# Editing an antibody against KmtR

The target is the HTH-type transcriptional regulator KmtR: MGKPTTTPARHQPTAAELDHAAAVLHLLADRTRLGIVSLLRDASEMSVGEIAERLDRPLPAVSQHLAKLKSGQLVLARRDGTSIKYRVGGEHVTLLVENLLQHAEHELFADPPHHREQPTLGQSEGSEPTR

The starting Fv, numbered sequentially along its heavy (HC) and light (LC) chains: VH: QVQLVQSGAEVKKPGASVKVSCKASGYVSMFDRQHWVRQAPGQGLEWMGRIAIDNGNTKYAPRLQDRVTMTRDTSTSTVYMELSSLRSEDTAVYYCARDDVILDSSYWGQGTTVTVSS VL: DVVMTQSPLSLPVTLGQPASISCKSSQSEEYKNGIFYFHWFQQRPGQSPRRLIYKVSNRDSGVPDRFSGSGSGTDFTLKISRVEAEDVGVYYCMQDFGPPWTFGQGTRLEIK

In silico complex, binder last:
Amino acid sequence: MGKPTTTPARHQPTAAELDHAAAVLHLLADRTRLGIVSLLRDASEMSVGEIAERLDRPLPAVSQHLAKLKSGQLVLARRDGTSIKYRVGGEHVTLLVENLLQHAEHELFADPPHHREQPTLGQSEGSEPTR
Amino acid sequence: QVQLVQSGAEVKKPGASVKVSCKASGYVSMFDRQHWVRQAPGQGLEWMGRIAIDNGNTKYAPRLQDRVTMTRDTSTSTVYMELSSLRSEDTAVYYCARDDVILDSSYWGQGTTVTVSS
Amino acid sequence: DVVMTQSPLSLPVTLGQPASISCKSSQSEEYKNGIFYFHWFQQRPGQSPRRLIYKVSNRDSGVPDRFSGSGSGTDFTLKISRVEAEDVGVYYCMQDFGPPWTFGQGTRLEIK
């Protein structure tokens, strides 16, 4: 076939991939759920009680948020003795939330902190825009 | 980059109330908590309580819970601490402090001296 | 409630020599995640407290690398590899797992 021998610059998403990505974004479209994923970063595991205490949110509300995140595999649950521990579902989920929060920081500051250090990576055309 | 600026020094009589303000600048986060910590002359640090900025939920030190009230005004980014039924042992420097459980930030105000004397 | 016990309470040190401050938490083993929220503060004379170390061993921005924190379980240590004149002040350990914030009594560091 006449395709270039070099690696394509961009993945062409299928309709199913776009539907799945939109569903993931919908599950993250909540301040508390963004906070939960951010809190669980660095491979930390926490119970629902620990998350609720740390975020100062009612335990039933946090439990409902965790159920929603778990339904999309954005967090995973593991039994640890008599408690259930939650962790982020994968490093891509962590990176997605970090990128969203960095974008929000950029929009809210005239001189965002991550630009002052000449951010070490992560700015490109397409998936990592810097321009 | 967050700056906390507190109201000025107060001199009060026993039995009165004092209300100290703490205004934050350059700050946007729903998970911020603002604490009040006091330090009597020559003494250590005593946590008085905190208020969650987003929802206004408070937790107070048990020794003070009957006399302390913390409130916030989100439109001015200002938190207030009111201590009632003042006694001479309430003479202290009162600090506001703010942290963010996601960013691991820590910011402290300059302190407000409250003197309770007859 | 959690009690944080510092030792020593008074620490005279010769300039350029190391210093070490110990802090013990009364909290049980069931709060192992809670020991992750263990911090060290410095209060220079006439100033507000300043956090030096957060989450046991992470230095805050602008804190010199001669400061280090370590510990596990209920025992935590702040070390200064070479004490300088500007290090004079009172040092507090603090625990922030489940309210309230609990401070140690403070360790006064002085130059001998």

All structures and binding outcomes here come from computation, not experiment.

## Design 1

What does LC Y31->L/N33->R/F97->V do? LC N33 grazes target E45, M46 and E50, while the other two lack steady contacts.

Result: Predicted affinity increases, making this the working design. The antibody shifts, LC V97 brushes target R54, LC L31 stays free and LC R33 nears the like-charged target K85. These contacts do not explain the gain.

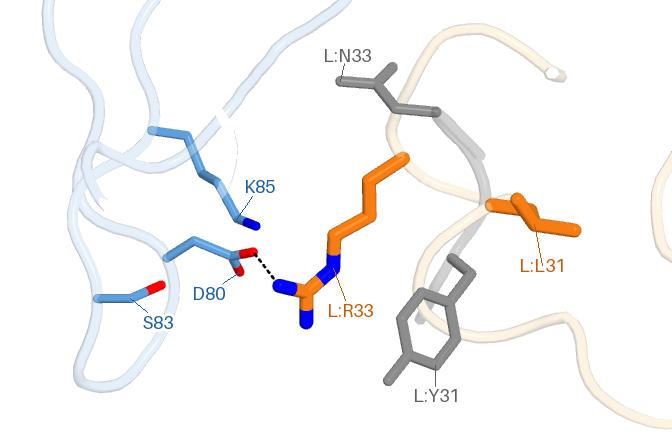
LC N33->R/Y31->L near target D80, S83 and K85, with old side chains gray, new ones orange and target residues blue. Throughout, dashed lines are the polar contacts of just the one model drawn; the discussion ignores those that don't recur across predictions.

## Design 2

HC M30 rests against target R31. How does HC M30->F fare?

Result: Predicted affinity is essentially unchanged, and the edit is not kept. The ring lies against target R31 and R57, but LC I35 loses contact with target D42, perhaps offsetting the added packing.

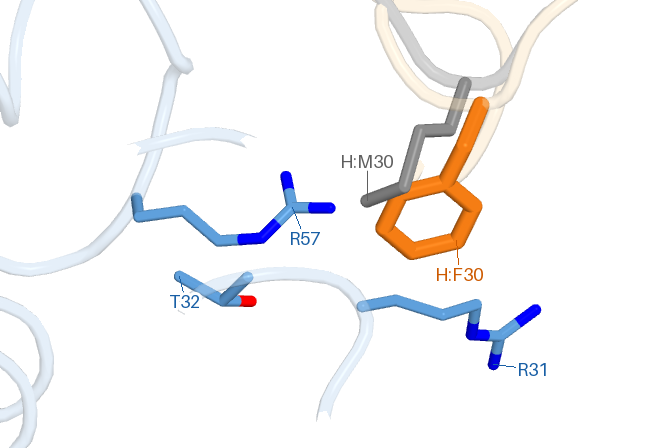
HC M30->F beside target R31, T32 and R57.

## Design 3

What follows from HC M30->I/LC R33->N/LC I35->N? HC M30 touches target R31, LC R33 sits near target K85, and LC I35 leans on target D42 and S44.

Result: This underperforms the working design in silico. HC I30 still meets target R31, LC N33 grazes target S44 and E45, and LC N35 hydrogen-bonds to target S44. That bond may not repay the lost isoleucine packing, though no edit is isolated.

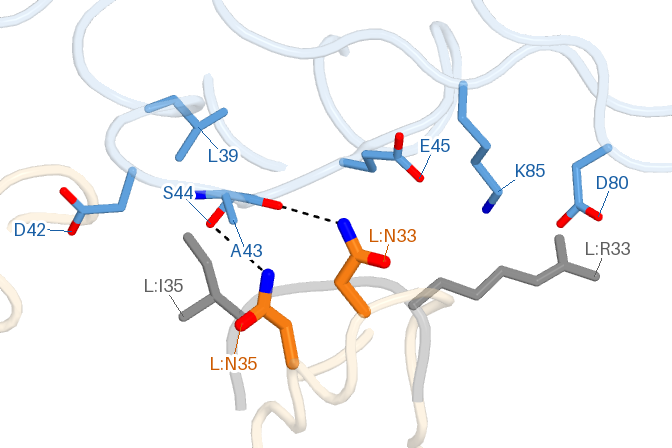
LC R33->N/I35->N near target D42, S44, E45 and K85.

## Design 4

HC M30 and V101 contact target R31 and R54, respectively. What happens with HC M30->F/V101->P?

Result: The score is about level, so the working design stays. HC F30 adds packing and a backbone hydrogen bond with target R57, and HC I102 reaches target L55. However, HC P101 only skims target L39 and R54, and HC K59 loses its salt bridge to target E53. These changes plausibly cancel.

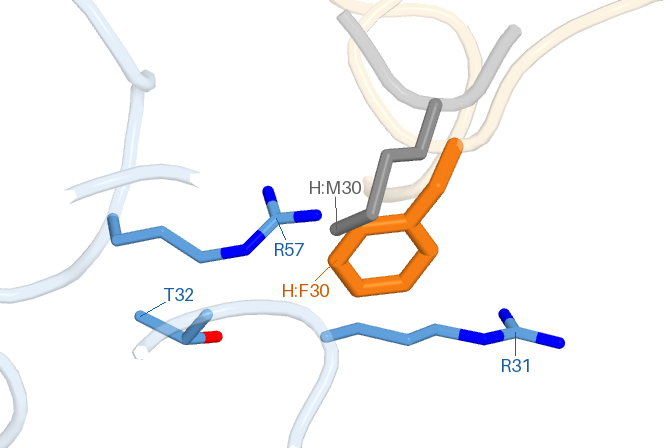
HC M30->F with target R31, T32 and R57.

## Design 5

How does HC A52->Y/LC R33->N compare? HC A52 sits against target D56, and LC R33 lies near target K85.

Result: Predicted affinity is far lower, and the antibody cannot be placed reliably. Tyrosine may be too bulky for the alanine's space, although the LC edit could contribute.

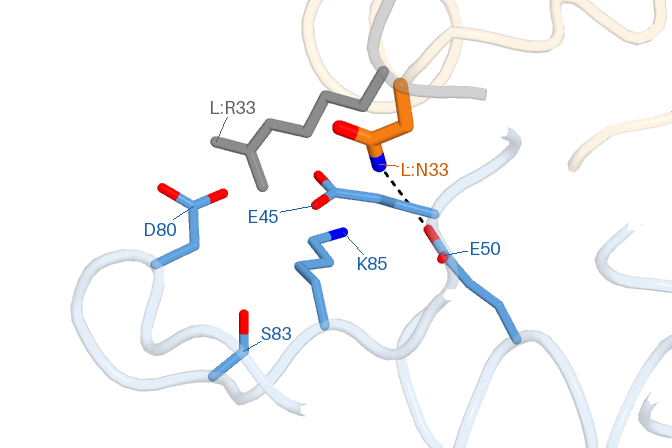
LC R33->N near target E45, E50 and K85.

## Design 6

HC N57 touches and hydrogen-bonds to target D56. What does HC N57->M change?

Result: It is expected to be a stronger binder and becomes the working design. Methionine lies along target D56 and R57. In the shifted complex, HC R50 gains a salt bridge to target E53 and a hydrogen bond to its backbone, while HC K59 pairs with target D56. The flexible nonpolar side chain probably lets these neighboring charges settle more favorably.

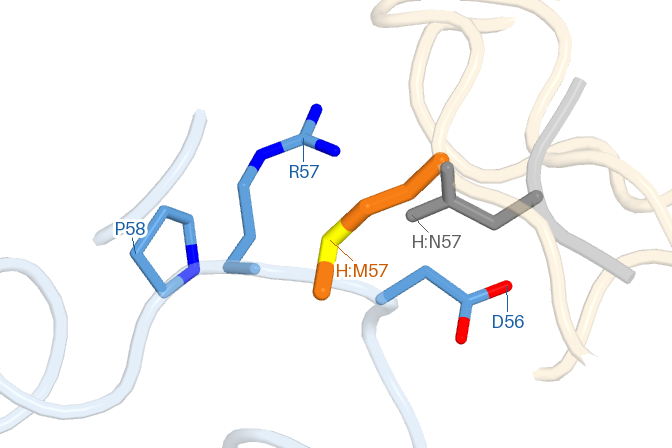
HC N57->M beside target D56, R57 and P58.

## Design 7

What about HC R50->H/A52->D/I102->E? HC R50 pairs with target E53 and D56, and HC A52 touches that D56. HC I102 nestles against target G35, S38 and L39, its backbone bonding to target R41.

Result: The design is far inferior by the score, with no dependable binding geometry. Likely causes include lost salt bridges, an acid facing target D56 and a charge at a nonpolar contact.

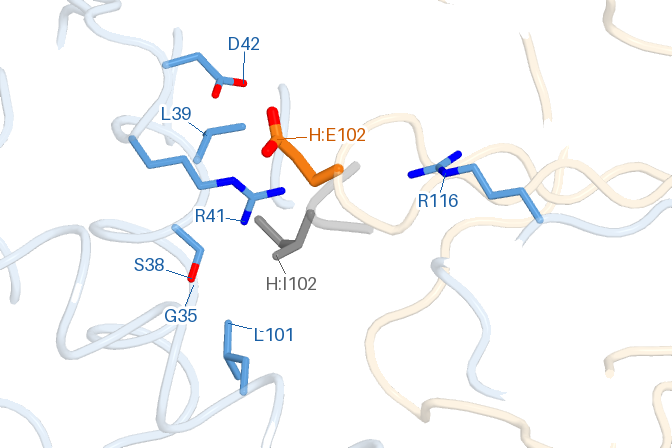
HC I102->E overlaid on the earlier pose, near target G35, S38, L39 and R41.

## Design 8

HC R33 lies near the like-charged target R54, HC R50 bridges target E53 and D56, and LC P99 touches that E53. How does HC R33->Y/HC R50->H/LC P99->A perform?

Result: Predicted affinity decreases sharply, and no trustworthy complex emerges. Removing two arginines probably leaves the target's acidic pair short of partners.

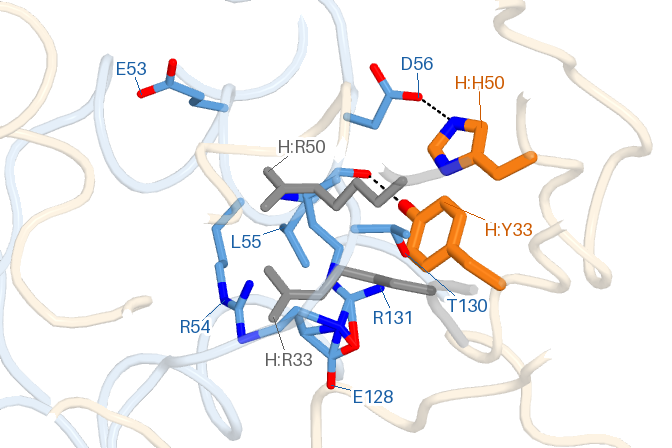
HC R33->Y/R50->H near target E53, R54 and D56.

## Design 9

What comes of HC M30->A/T58->I/D104->H? HC M30 contacts target R31 and now bonds through its backbone to target R57. HC T58 has no steady partner, and HC D104 grazes target R41.

Result: Predicted affinity holds about steady, and nothing carries forward. HC A30 still touches target R31, HC I58 remains free, and HC H104 hydrogen-bonds to target D42. Losing the bridge from HC K59 to target D56 may offset that bond.

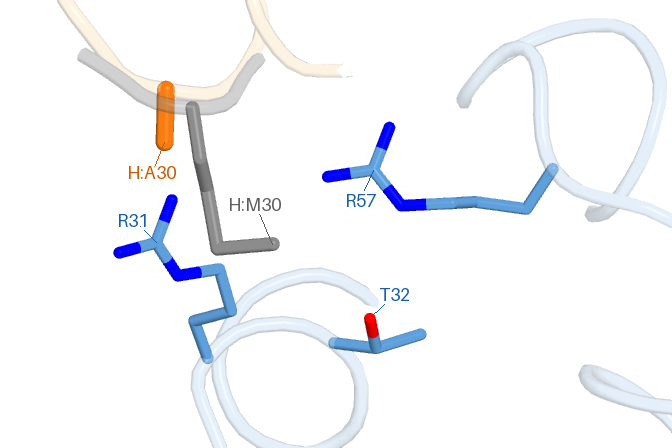
HC M30->A beside target R31, T32 and R57.

## Design 10

HC M57 covers target D56 and R57, whereas HC L103 and LC G98 make no lasting contact. What does HC M57->P/HC L103->W/LC G98->N do?

Result: A weaker binder is expected. HC W103 reaches target L101 and H114 and LC N98 stays free, but HC P57 only brushes target D56. HC K59 lets go of target D56, and LC P99 of target E53. Loosening this region apparently outweighs the tryptophan's contacts.

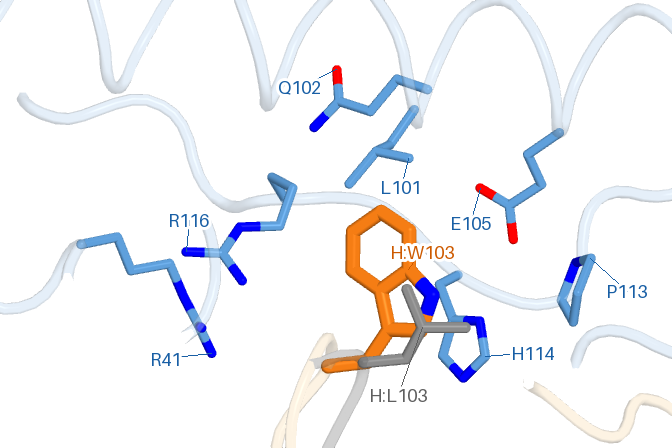
HC L103->W near target L101 and H114.

## Design 11

HC M30 meets target R31 and R57. How does HC M30->E fare?

Result: Predicted affinity is lower, although glutamate forms salt bridges with both arginines. The antibody shifts, HC I102 loses its backbone bond to target R41, and LC R33 approaches target K85. The bridges may not repay the cost of stripping water from a carboxylate.

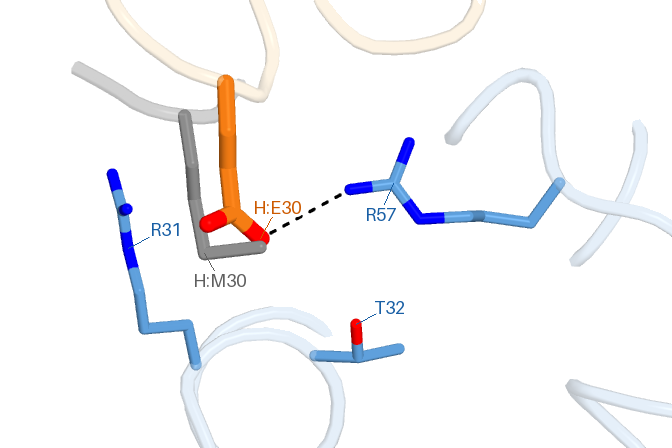
HC M30->E beside target R31, T32 and R57.

## Design 12

What is the effect of HC R33->H/LC K32->Y? HC R33 sits close to target R54, and LC K32 has no steady contact.

Result: The design greatly underperforms in silico, and its placement is uncertain. HC R33 may be useful despite the neighboring positive charge, perhaps because target D56 is also near, but the LC edit cannot be excluded.

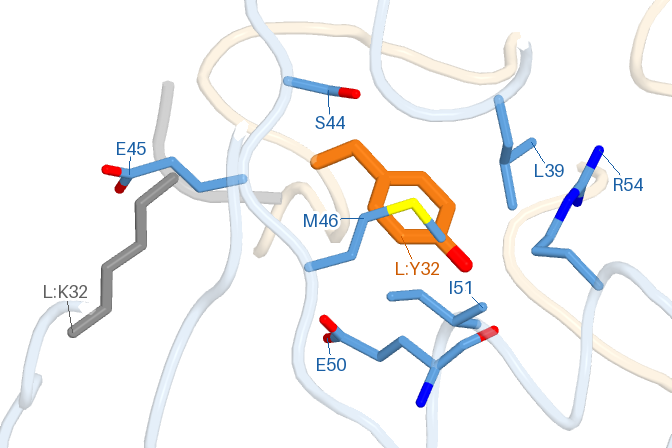
LC K32->Y overlaid on the earlier pose, near target E45, M46 and E50.

## Design 13

What does HC M30->A do alone, where methionine touches target R31 and its backbone bonds to target R57?

Result: It roughly ties with the working design by the score and is not adopted. Alanine only skims both arginines, suggesting that the methionine side chain contributes little.

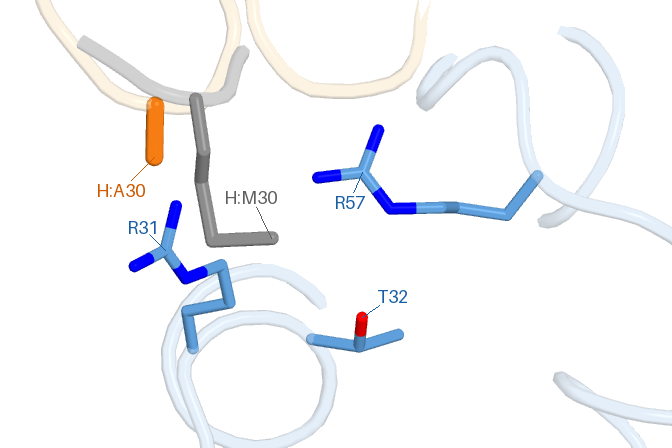
HC M30->A with target R31, T32 and R57.

## Design 14

HC M30 contacts target R31 and R57, and HC V101 rests on target R54. How does HC M30->F/V101->P fare on the current working design?

Result: Predicted affinity is higher, and both edits are kept. HC F30 lies against target R31 and R57, and HC P101 against target R54. HC R33 gains a bond to that R54's backbone, while HC I102 trades its bond with target R41 for contact with target L55. The same pair is neutral in Design 4, so its benefit appears to depend on HC M57.

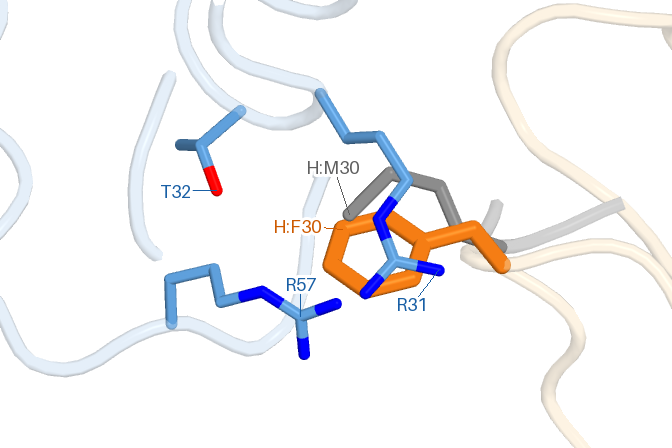
HC M30->F near target R31, T32 and R57.

## Design 15

What follows from HC R33->E/K59->L? HC R33 bonds to the backbone of target R54 and touches target D56, while HC K59 pairs with target E53.

Result: This is expected to be a much weaker binder, with no reliable docked arrangement. Removing two positive charges and adding a negative one probably sets up repulsion with the target's acids.

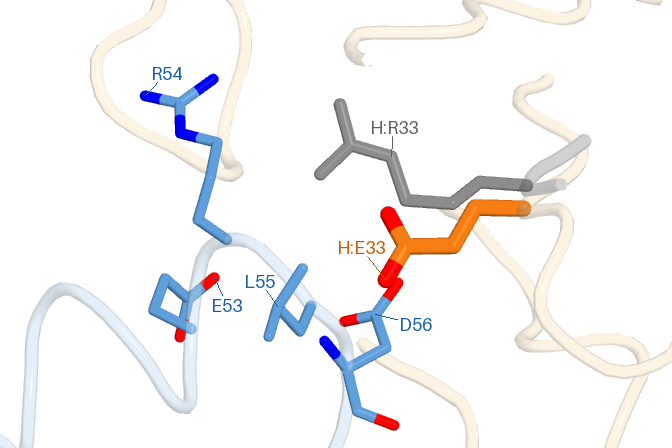
HC R33->E overlaid on the earlier pose, near target E53, R54 and D56.

## Design 16

HC F30 lies against target R31 and R57, and HC R50 bridges target E53 and D56. What happens with HC F30->Y/R50->G?

Result: Predicted affinity decreases steeply. HC Y30 keeps the ring's contacts and adds a hydrogen bond to target T32, but HC G50 has no steady partner. The missing salt bridges are the likelier cause.

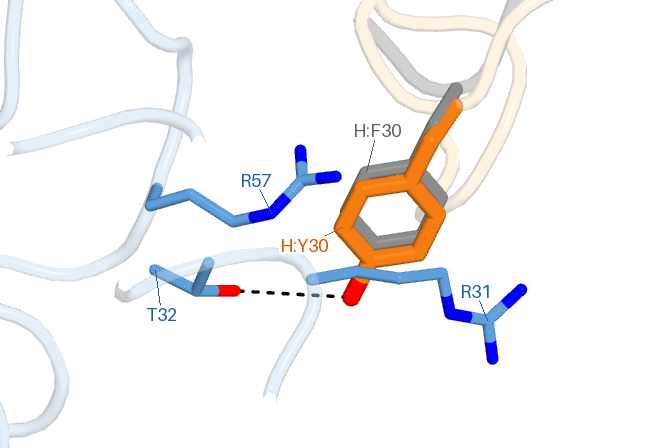
HC F30->Y beside target R31, T32 and R57.

## Design 17

How does HC R33->K/HC R50->K/LC D96->N compare? The two arginines together engage target E53, R54 and D56, and LC D96 forms a salt bridge and a backbone bond with target R54.

Result: By the score it is far inferior. Both lysines pair with target D56, and HC K50 also with target E53, but LC N96 keeps only its backbone bond. HC F30, K59 and I102 each lose an interaction. Uncompensated charge on target R54, or the loss of arginine's broad hydrogen-bonding group, may be responsible.

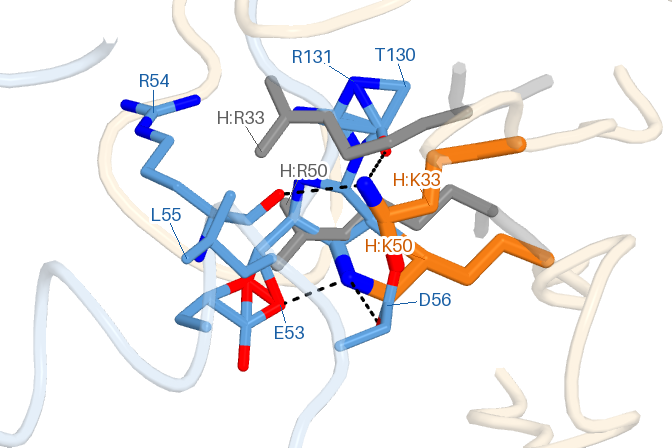
HC R33->K/R50->K near target E53, R54 and D56.

## What the predictions favor

Design 14 is the best overall, carrying HC M30->F/N57->M/V101->P and LC Y31->L/N33->R/F97->V. Its predicted affinity is far higher than the starting design's, with moderate confidence in the modelled interface.

Its sequence: VH: QVQLVQSGAEVKKPGASVKVSCKASGYVSFFDRQHWVRQAPGQGLEWMGRIAIDNGMTKYAPRLQDRVTMTRDTSTSTVYMELSSLRSEDTAVYYCARDDPILDSSYWGQGTTVTVSS VL: DVVMTQSPLSLPVTLGQPASISCKSSQSEELKRGIFYFHWFQQRPGQSPRRLIYKVSNRDSGVPDRFSGSGSGTDFTLKISRVEAEDVGVYYCMQDVGPPWTFGQGTRLEIK

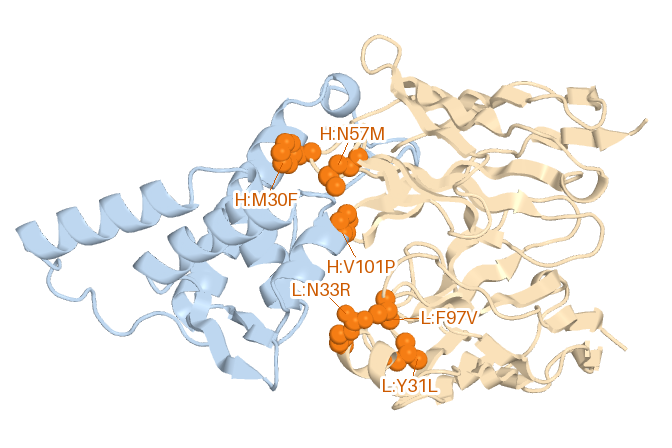
The final complex, with the target pale blue, the binder pale orange and side chains changed from the start as orange spheres.

The predictions favor matching the charges along target E53 to D56. HC R33, R50 and K59 supply positive groups around the acids, while LC D96 offers an acid and LC Y37 a ring to target R54. Packing surrounds this center: methionine at HC 57 on the target's D56 to P58 loop, small HC A52 beside it, and nonpolar HC F31 and I102 around target G35 and L55. With that methionine present, phenylalanine at HC 30 and proline at HC 101 are favored together.

The predictions disfavor glutamate at HC 30 and every tested design that replaces HC R33 or R50, even with lysine. Bulk or acid at HC 52, proline at HC 57, acid at HC 102 and a neutral LC 96 also look best avoided, although these, like the arginine replacements, appear only alongside other edits.